# A minibinder for a bacterial carboxymuconolactone decarboxylase family protein

The surface that the binder covers on this bacterial carboxymuconolactone decarboxylase family protein has three parts. An N-terminal loop leads into a small hydrophobic patch formed by neighboring helices. Nearby, another helix begins with an exposed turn of backbone and continues into a face rich in histidine, arginine and lysine.

Target sequence: MKESKVPIKHYQELSKRFPEVLSAVENLGSAIRQAGPIPEKTAELIQLAGAAAAQLEGSVHSHTRRAVKAGATREEIYQTLLLLISTIGFPQVSAAIMWSQDILNREKKKK

The binder is a helical protein of 65 residues.

Starting sequence: SELEEILEDFENGMSIGDLRKDIADLIKEAKGDDAAVAKIIQEVANAMGPETREKYEDLAKEVLQ

Computed backbone of the complex, before any changes:
């Protein structure tokens, strides 16, 4: 069984066919981030939790990366994901932890 | 490269809004280095099609102002 992967050319075709819709989706994130008082770090952790619940590996990578850039600690990222166990189940959280570790364990090389 | 990782994540379920933001972050990190910014934009155009160049040039102006 093959993984669900969406090639970039599919996005290019959707972008040509529905340019205003795709542009609106791209700009929506900025508007949402400005709509209220939640600071950037917390917003990225919330979105990380949503990505984990949806089981979207690339989204978990993206929001882990952004959370780190916004000052989230490893402990905060792990706790964010662990909080989900009682709502989405341990296997799903375990997978998301592995995907977050792809980012968190990337590069402490000092050579 | 980090851009290659971002593009792979996009194919594995990252949203188009997140893609724009992650590319914006790369451009911000290159602030002050016009050659590095130009290289990011060229690499995105190479991967996503030449028609995307103007869009990411506009993004760079927005992010670096």
């Amino acid at each position: 069984m093959k993984e669900s992967k969406v090639p970039i050319k599919h996005y290019q075709e959707l972008s040509k066919r529905f340019p205003e819709v795709l542009s609106a989706v791209e700009n929506l994130g900025s508007a949402i981030r400005q709509a209220g008082p939640i600071p950037e770090k917390t917003a990225e952790l919330i979105q990380l939790a949503g990505a984990a619940a949806a089981q979207l590996e690339g989204s978990v990578h993206s929001h882990t990366r952004r959370a780190v850039k916004a000052g989230a600690t490893r402990e905060e990222i792990y706790q964010t994901l662990l909080l989900l166990i009682s709502t989405i189940g341990f296997p799903q959280v375990s997978a998301a932890i592995m995907w977050s570790q792809d980012i968190l364990n990337r590069e402490k090389k000092k050579k | 490269s980090e851009l290659e990782e971002i593009l792979e994540d996009f194919e594995n379920g990252m949203s188009i809004g997140d893609l724009r933001k992650d590319i914006a972050d790369l451009i911000k990190e290159a602030k002050g280095d016009d050659a590095a910014v130009a290289k990011i934009i060229q690499e995105v155009a190479n991967a996503m099609g030449p028609e995307t160049r103007e869009k990411y040039e506009d993004l760079a102006k927005e992010v670096l102002q």

All structures and binding effects described here are computed, and none has been measured. Each mutant is made from the parent sequence, meaning the best design so far, and replaces it only if predicted to bind better.

## 1. N12K and I16P

N12K and I16P together bring a predicted gain in complex formation. Binder residue 12 trades a backbone hydrogen bond with target G58 for a salt bridge to E57 and contact with K2. Proline at binder position 16 still rests against target Y11, V25 and E26 but no longer reaches L22, while binder G13 gains a backbone hydrogen bond with target S59. Either the new charge pair or proline's rigidity near the start of the binder's second helix could help. Both mutations enter the parent sequence.

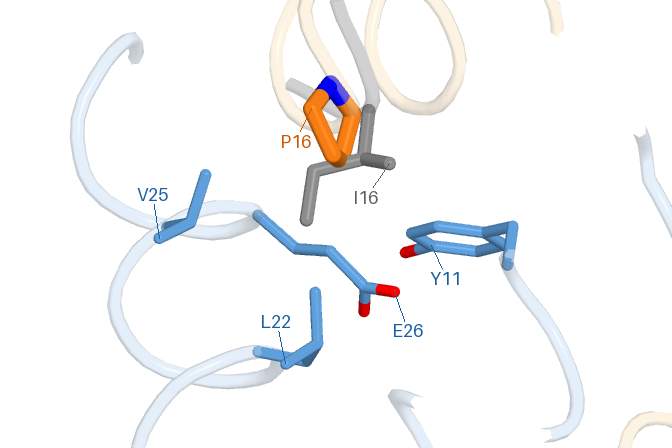
I16P beside target Y11, L22, V25 and E26, with the old side chain gray, the new one orange and target residues blue. In every panel, a dashed line is a polar contact in that particular model; the text counts only contacts that most of the models share.

## 2. G13N

G13N seems, by prediction, to hurt binding severely. This binder loop residue keeps a backbone hydrogen bond to target S59, and asparagine adds a hydrogen bond to S4 and contact with L56. However, binder L7, F10 and E11 lose contacts with target I8, V6 and K5, respectively. Accommodating asparagine may disturb the neighboring hold on the target's N-terminal segment.

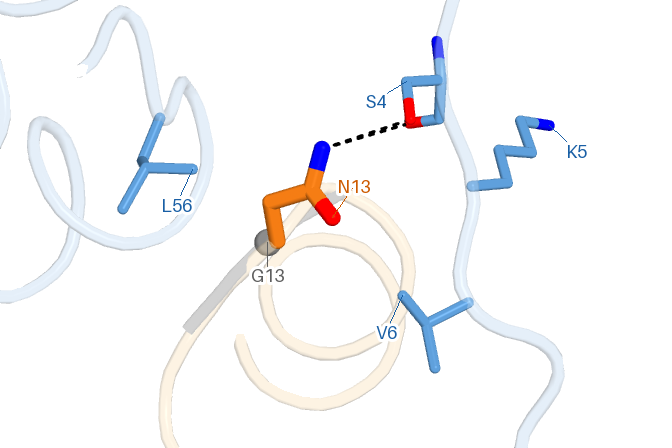
G13N with target S4, K5, V6 and L56.

## 3. G13W and K21N

Versus the parent sequence, the G13W and K21N mutant is predicted to bind worse. The tryptophan lies against target P7, but binder E11 loses its backbone pairing with target K5 and V6. Binder N21 stays beside target R66 and gives up the lysine's contact with R33 and salt bridge to E40. The bulky ring may displace the target's loop, although the two mutations cannot be judged separately.

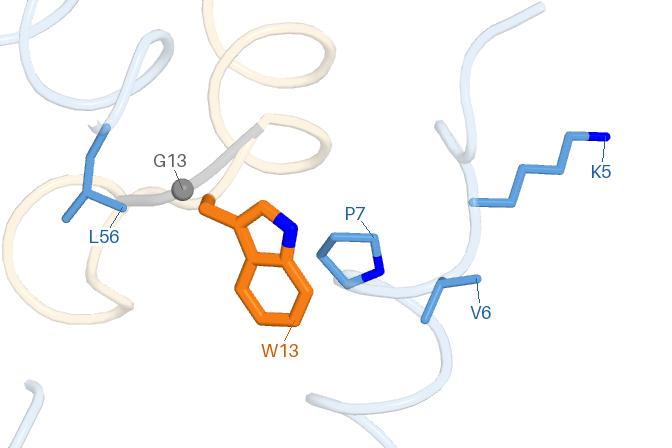
G13W with target K5, V6, P7 and L56.

## 4. F10M and E11K

F10M and E11K render the binder less sticky toward the target in the prediction. Methionine retains the phenylalanine's contacts with target I8 and Y11 but misses V6. In the parent, binder E11 pairs with the backbone of target K5 and V6, lies along V6, P7 and I8, and hydrogen bonds to the I8 backbone. Lysine merely touches I8. Its side chain cannot accept a hydrogen bond, which may account for part of the loss.

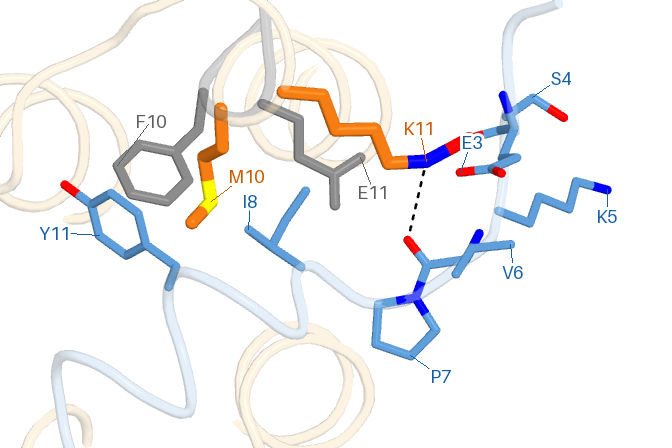
F10M and E11K with target residues E3 through I8 and Y11.

## 5. D22L and M48Y

Given D22L and M48Y, binding is expected to diminish. Binder D22 forms a hydrogen bond to target S62 and salt bridges to R65 and R66, whereas leucine offers only nonpolar contact with S62 and R66. At binder position 48, tyrosine keeps the contacts with target I8 and Q12 but loses Y11. Removing an acid from between arginines is a plausible cost, as is poorer packing on the hydrophobic patch.

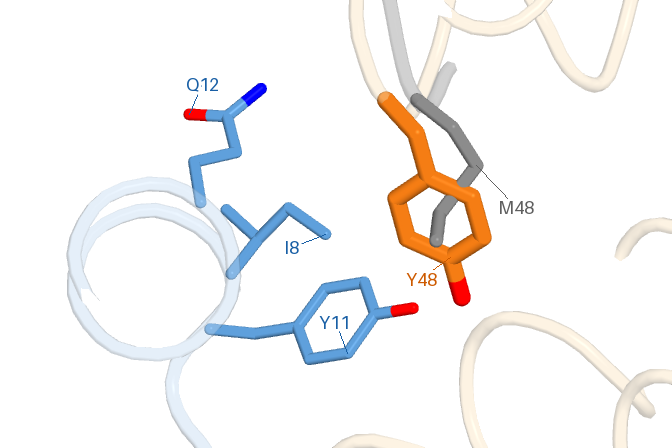
M48Y with target I8, Y11 and Q12.

## 6. E5H and R20E

E5H and R20E make no appreciable difference to predicted complex formation. At binder position 5, a salt bridge with target R106 gives way to a hydrogen bond and packing. Binder residue 20 loses its hydrogen bond to target N27 and now places a negative charge near E26. Both positions appear tolerant, unless opposing effects cancel. Neither mutation is kept.

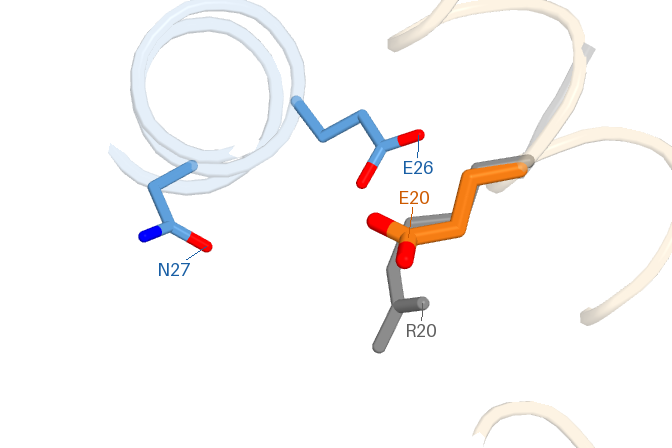
R20E with target E26 and N27.

## 7. E11Q

E11Q seems not to matter for predicted binding. Glutamine preserves the packing along target V6, P7 and I8, the backbone pairing with V6 and the hydrogen bond to the I8 backbone, although the pairing with K5 lapses. Shape and hydrogen bonding therefore appear to count for more than charge here. The parent sequence retains glutamate.

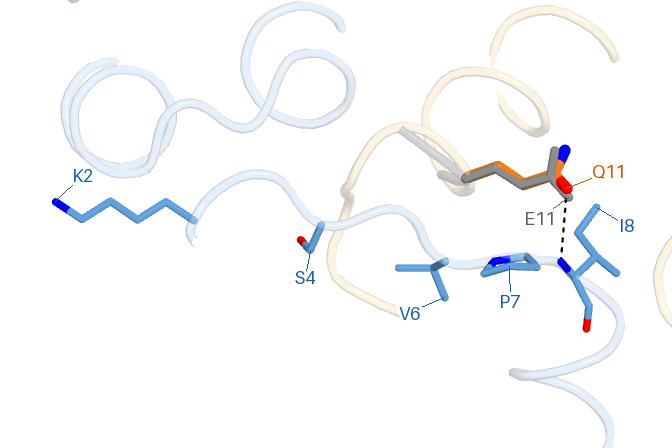
E11Q with target K2, S4, V6, P7 and I8.

## 8. K21A

Compared with the parent sequence, K21A is predicted to bind better. The lysine lies against target R33 and R66 and forms a salt bridge with E40, while alanine shows just a backbone hydrogen bond to R66. The contacts alone do not explain the gain. Possibly a long, positive side chain between two arginines costs more than its salt bridge returns. K21A is carried forward.

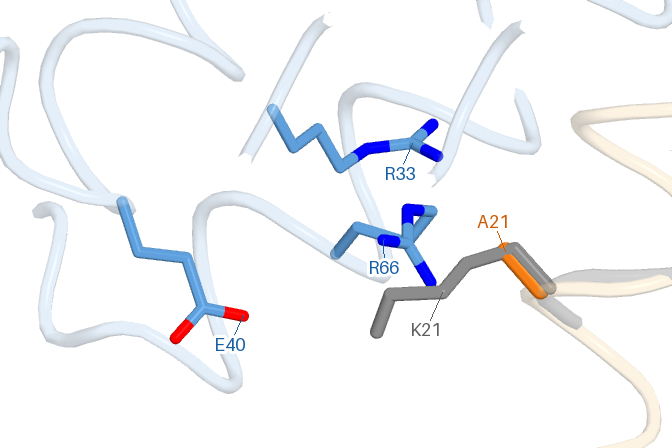
K21A with target R33, E40 and R66.

## 9. E11M and G17E

E11M and G17E leave the modelled binder less sticky toward the target. Methionine touches target K5, P7 and I8 but makes none of the glutamate's hydrogen bonds to that segment. Binder G17 only grazes target V25 and E26, and its replacement sets a glutamate against the acidic E26. Lost hydrogen bonds and charge repulsion could each contribute.

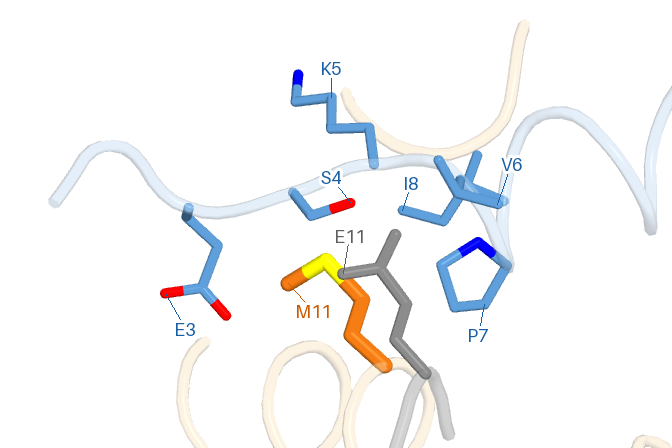
E11M with target residues E3 through I8.

## 10. E11Q and G13D

Given E11Q and G13D, binding is expected to improve. Glycine at binder position 13 offers only a backbone hydrogen bond to target S59. Aspartate adds hydrogen bonds to the backbone of E57, G58 and S59 and to the S59 side chain, and nestles against K5 and L56. Binder Q11 and K12 also gain backbone hydrogen bonds with target S4 and K5, respectively.

Target E57 to S59 form the first turn of a helix, where free backbone NH groups suit a negative partner, so the aspartate probably acts as a helix cap. Since E11Q alone is neutral in an earlier parent, G13D is the likelier source of the gain. Both mutations join the parent sequence.

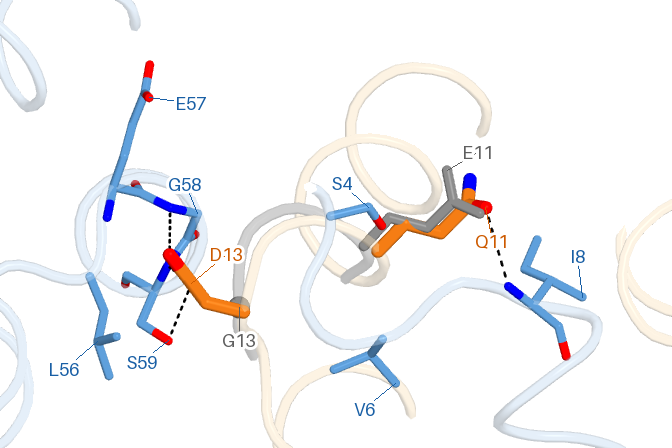
E11Q and G13D with target S4, V6, I8 and L56 through S59.

## 11. D18A

D18A brings a large predicted loss in complex formation. Binder D18 hydrogen bonds to target H63 and forms a salt bridge with R66, whereas alanine keeps only the backbone hydrogen bond to R66. Farther away, binder Q11 loses its backbone pairing with target K5 and V6. The carboxylate appears to anchor the binder's second helix on the basic face.

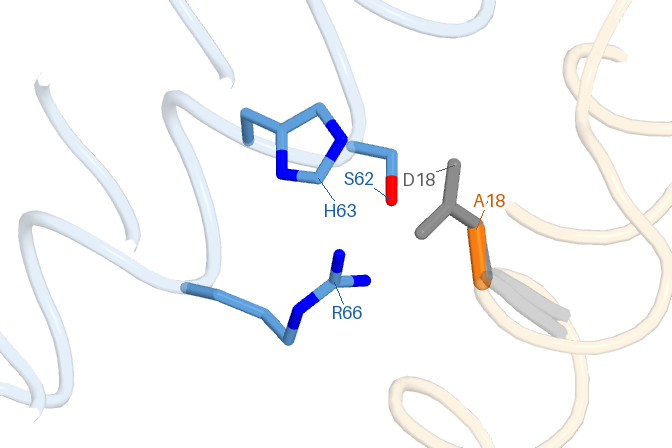
D18A with target S62, H63 and R66.

## 12. K12G and D25E

K12G with D25E seems to hurt computed binding greatly. Binder K12 has a salt bridge to target E57 and a backbone hydrogen bond with K5, but glycine makes no lasting contact. Binder residue 25 shifts from target K69 to R66 and remains near the like charge of E40. Glycine may both remove a useful charge pair and loosen the end of the first helix, though a share for D25E cannot be excluded.

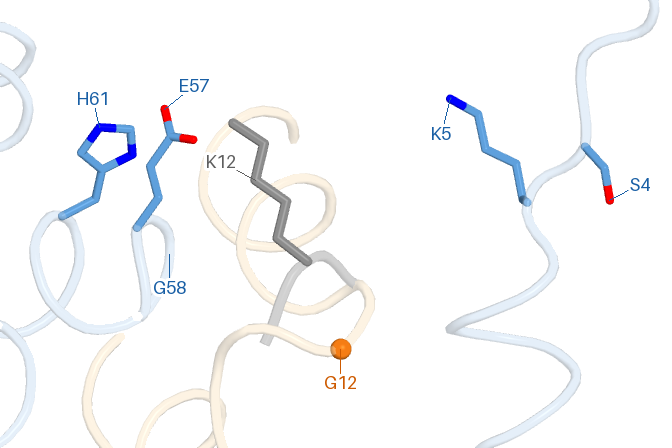
K12G with target S4, K5, E57, G58 and H61.

## 13. P16H

Against the parent sequence, P16H is predicted to bind far worse. Histidine gains a hydrogen bond to target E26 and still touches Y11, but loses V25. Binder F10 and Q11 also lose contacts with the target's N-terminal loop. Both isoleucine and proline reach target V25 from this position, which suggests that the site suits a nonpolar side chain better than a polar ring.

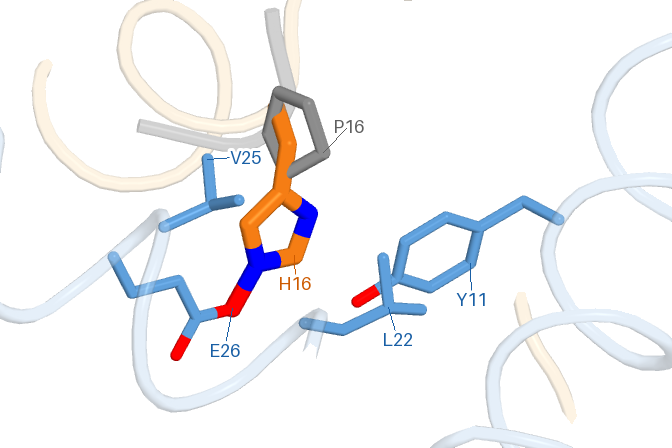
P16H with target Y11, L22, V25 and E26.

## 14. K55T

K55T is predicted to make the binder less sticky toward the target. From the binder's fourth helix, K55 lies against target E26 and forms a salt bridge with it. Threonine, short and uncharged, scarcely reaches that residue. With no other contact changing, the missing charge pair is the likely cause.

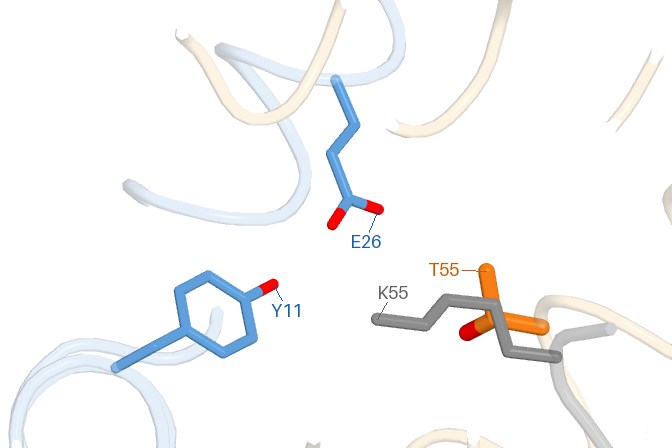
K55T with target Y11 and E26.

## 15. D9N

With D9N, diminished binding is expected. In the binder's first helix, asparagine keeps the aspartate's packing against target G58 and H61 and its hydrogen bond to H61. The salt bridge to target R65, however, becomes an ordinary hydrogen bond. Because the shape hardly changes, the comparison suggests that the charge itself matters here.

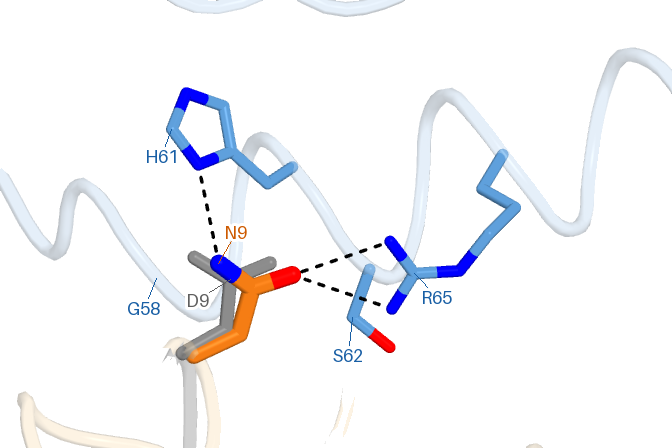
D9N with target G58, H61, S62 and R65.

## 16. D13T

The predicted consequence of D13T for complex formation is a large loss. Threonine retains contact with target L56 and a backbone hydrogen bond to S59, but the side-chain hydrogen bonds to E57, G58 and S59 disappear. Binder F10 and Q11 also cease to pack against target V6. A neutral, branched side chain apparently cannot cap this helix as a carboxylate does, a reading consistent with the poor result for asparagine.

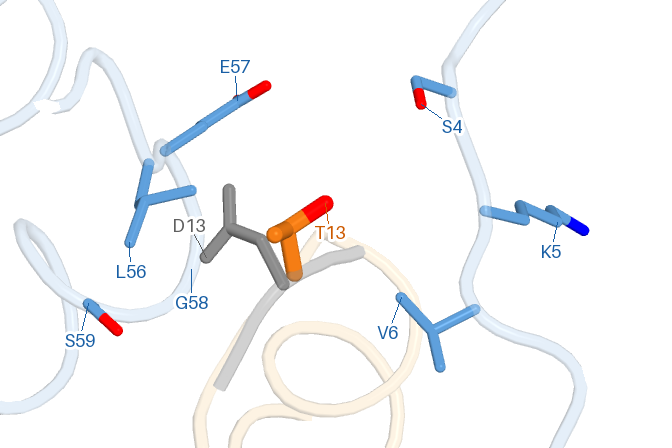
D13T with target S4 through V6 and L56 through S59.

## 17. E2L and L26R

E2L and L26R together seem to hurt predicted binding. Binder E2 loses its salt bridge to target K69, and the leucine that replaces it only brushes R65. Binder L26 has slight contact with target K69, while arginine finds no stable partner. Both mutations make the binder more positive opposite a basic surface, which may explain their joint cost.

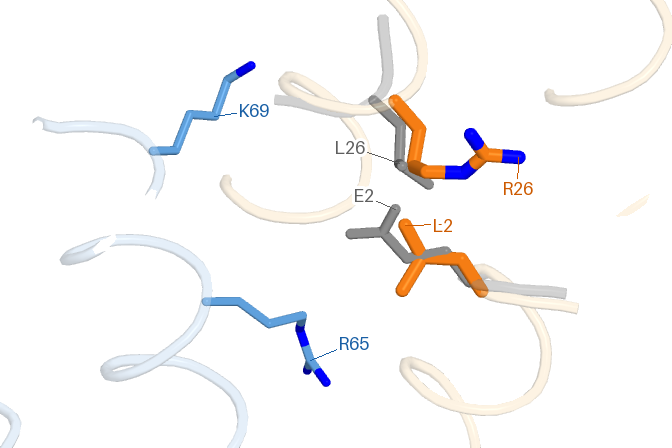
E2L and L26R with target R65 and K69.

## 18. D13G and A21D

Relative to the parent sequence, the D13G and A21D mutant is predicted to bind worse. Glycine makes backbone hydrogen bonds with target G58 and S59 but has no side chain to cap the helix, and binder Q11 loses its pairing with target K5 and V6. Binder D21 gains a salt bridge to target R33. The lost cap plausibly outweighs that gain, although the effect of A21D alone is unknown.

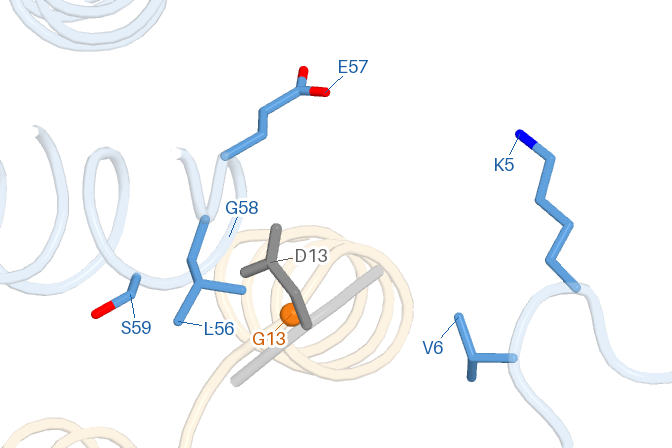
D13G with target K5, V6 and L56 through S59.

## What the predictions favor

The best design is mutant 10, which carries E11Q, N12K, G13D, I16P and K21A. It is predicted to bind far better than the starting design, and its interface is modelled with confidence.

Final sequence: SELEEILEDFQKDMSPGDLRADIADLIKEAKGDDAAVAKIIQEVANAMGPETREKYEDLAKEVLQ

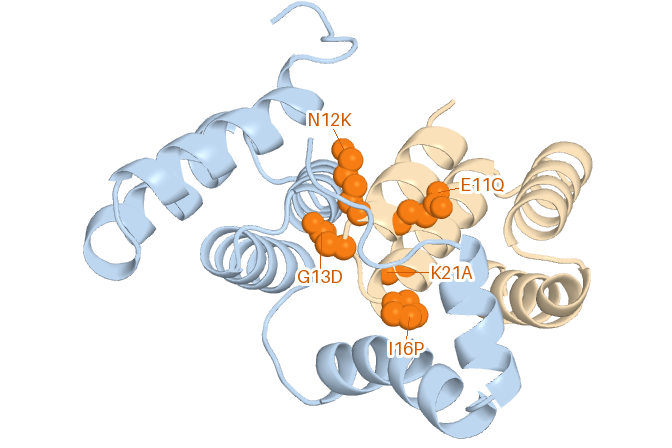
The whole final complex, with the target pale blue, the binder pale orange and the side chains that differ from the start as orange spheres.

The predictions favor aspartate at binder position 13, facing the first turn of the target helix at E57 to S59, and at position 18, facing target H63 and R66. An acid is also preferred at binder position 9, opposite target R65, and a lysine at position 55, opposite target E26. Paired mutations give less direct support to acids at binder positions 2 and 22 and to lysine at position 12.

Binder position 11 suits glutamate or glutamine, either of which can hydrogen bond to the target's backbone at I8. The patch around target V6, I8, Y11 and V25 is best covered by nonpolar residues, here binder F10, P16 and M48, with the clearest evidence at position 16. Alanine is favored over lysine at binder position 21, while positions 5 and 20 appear permissive.

The changes to avoid in the binder are neutral replacements for the aspartates at positions 9, 13 and 18, histidine at 16, a short uncharged residue at 55 and probably glycine at 12. Many disfavored mutants also loosen the backbone pairing with target K5 and V6, so a new contact made at the expense of that pairing is unlikely to improve predicted binding.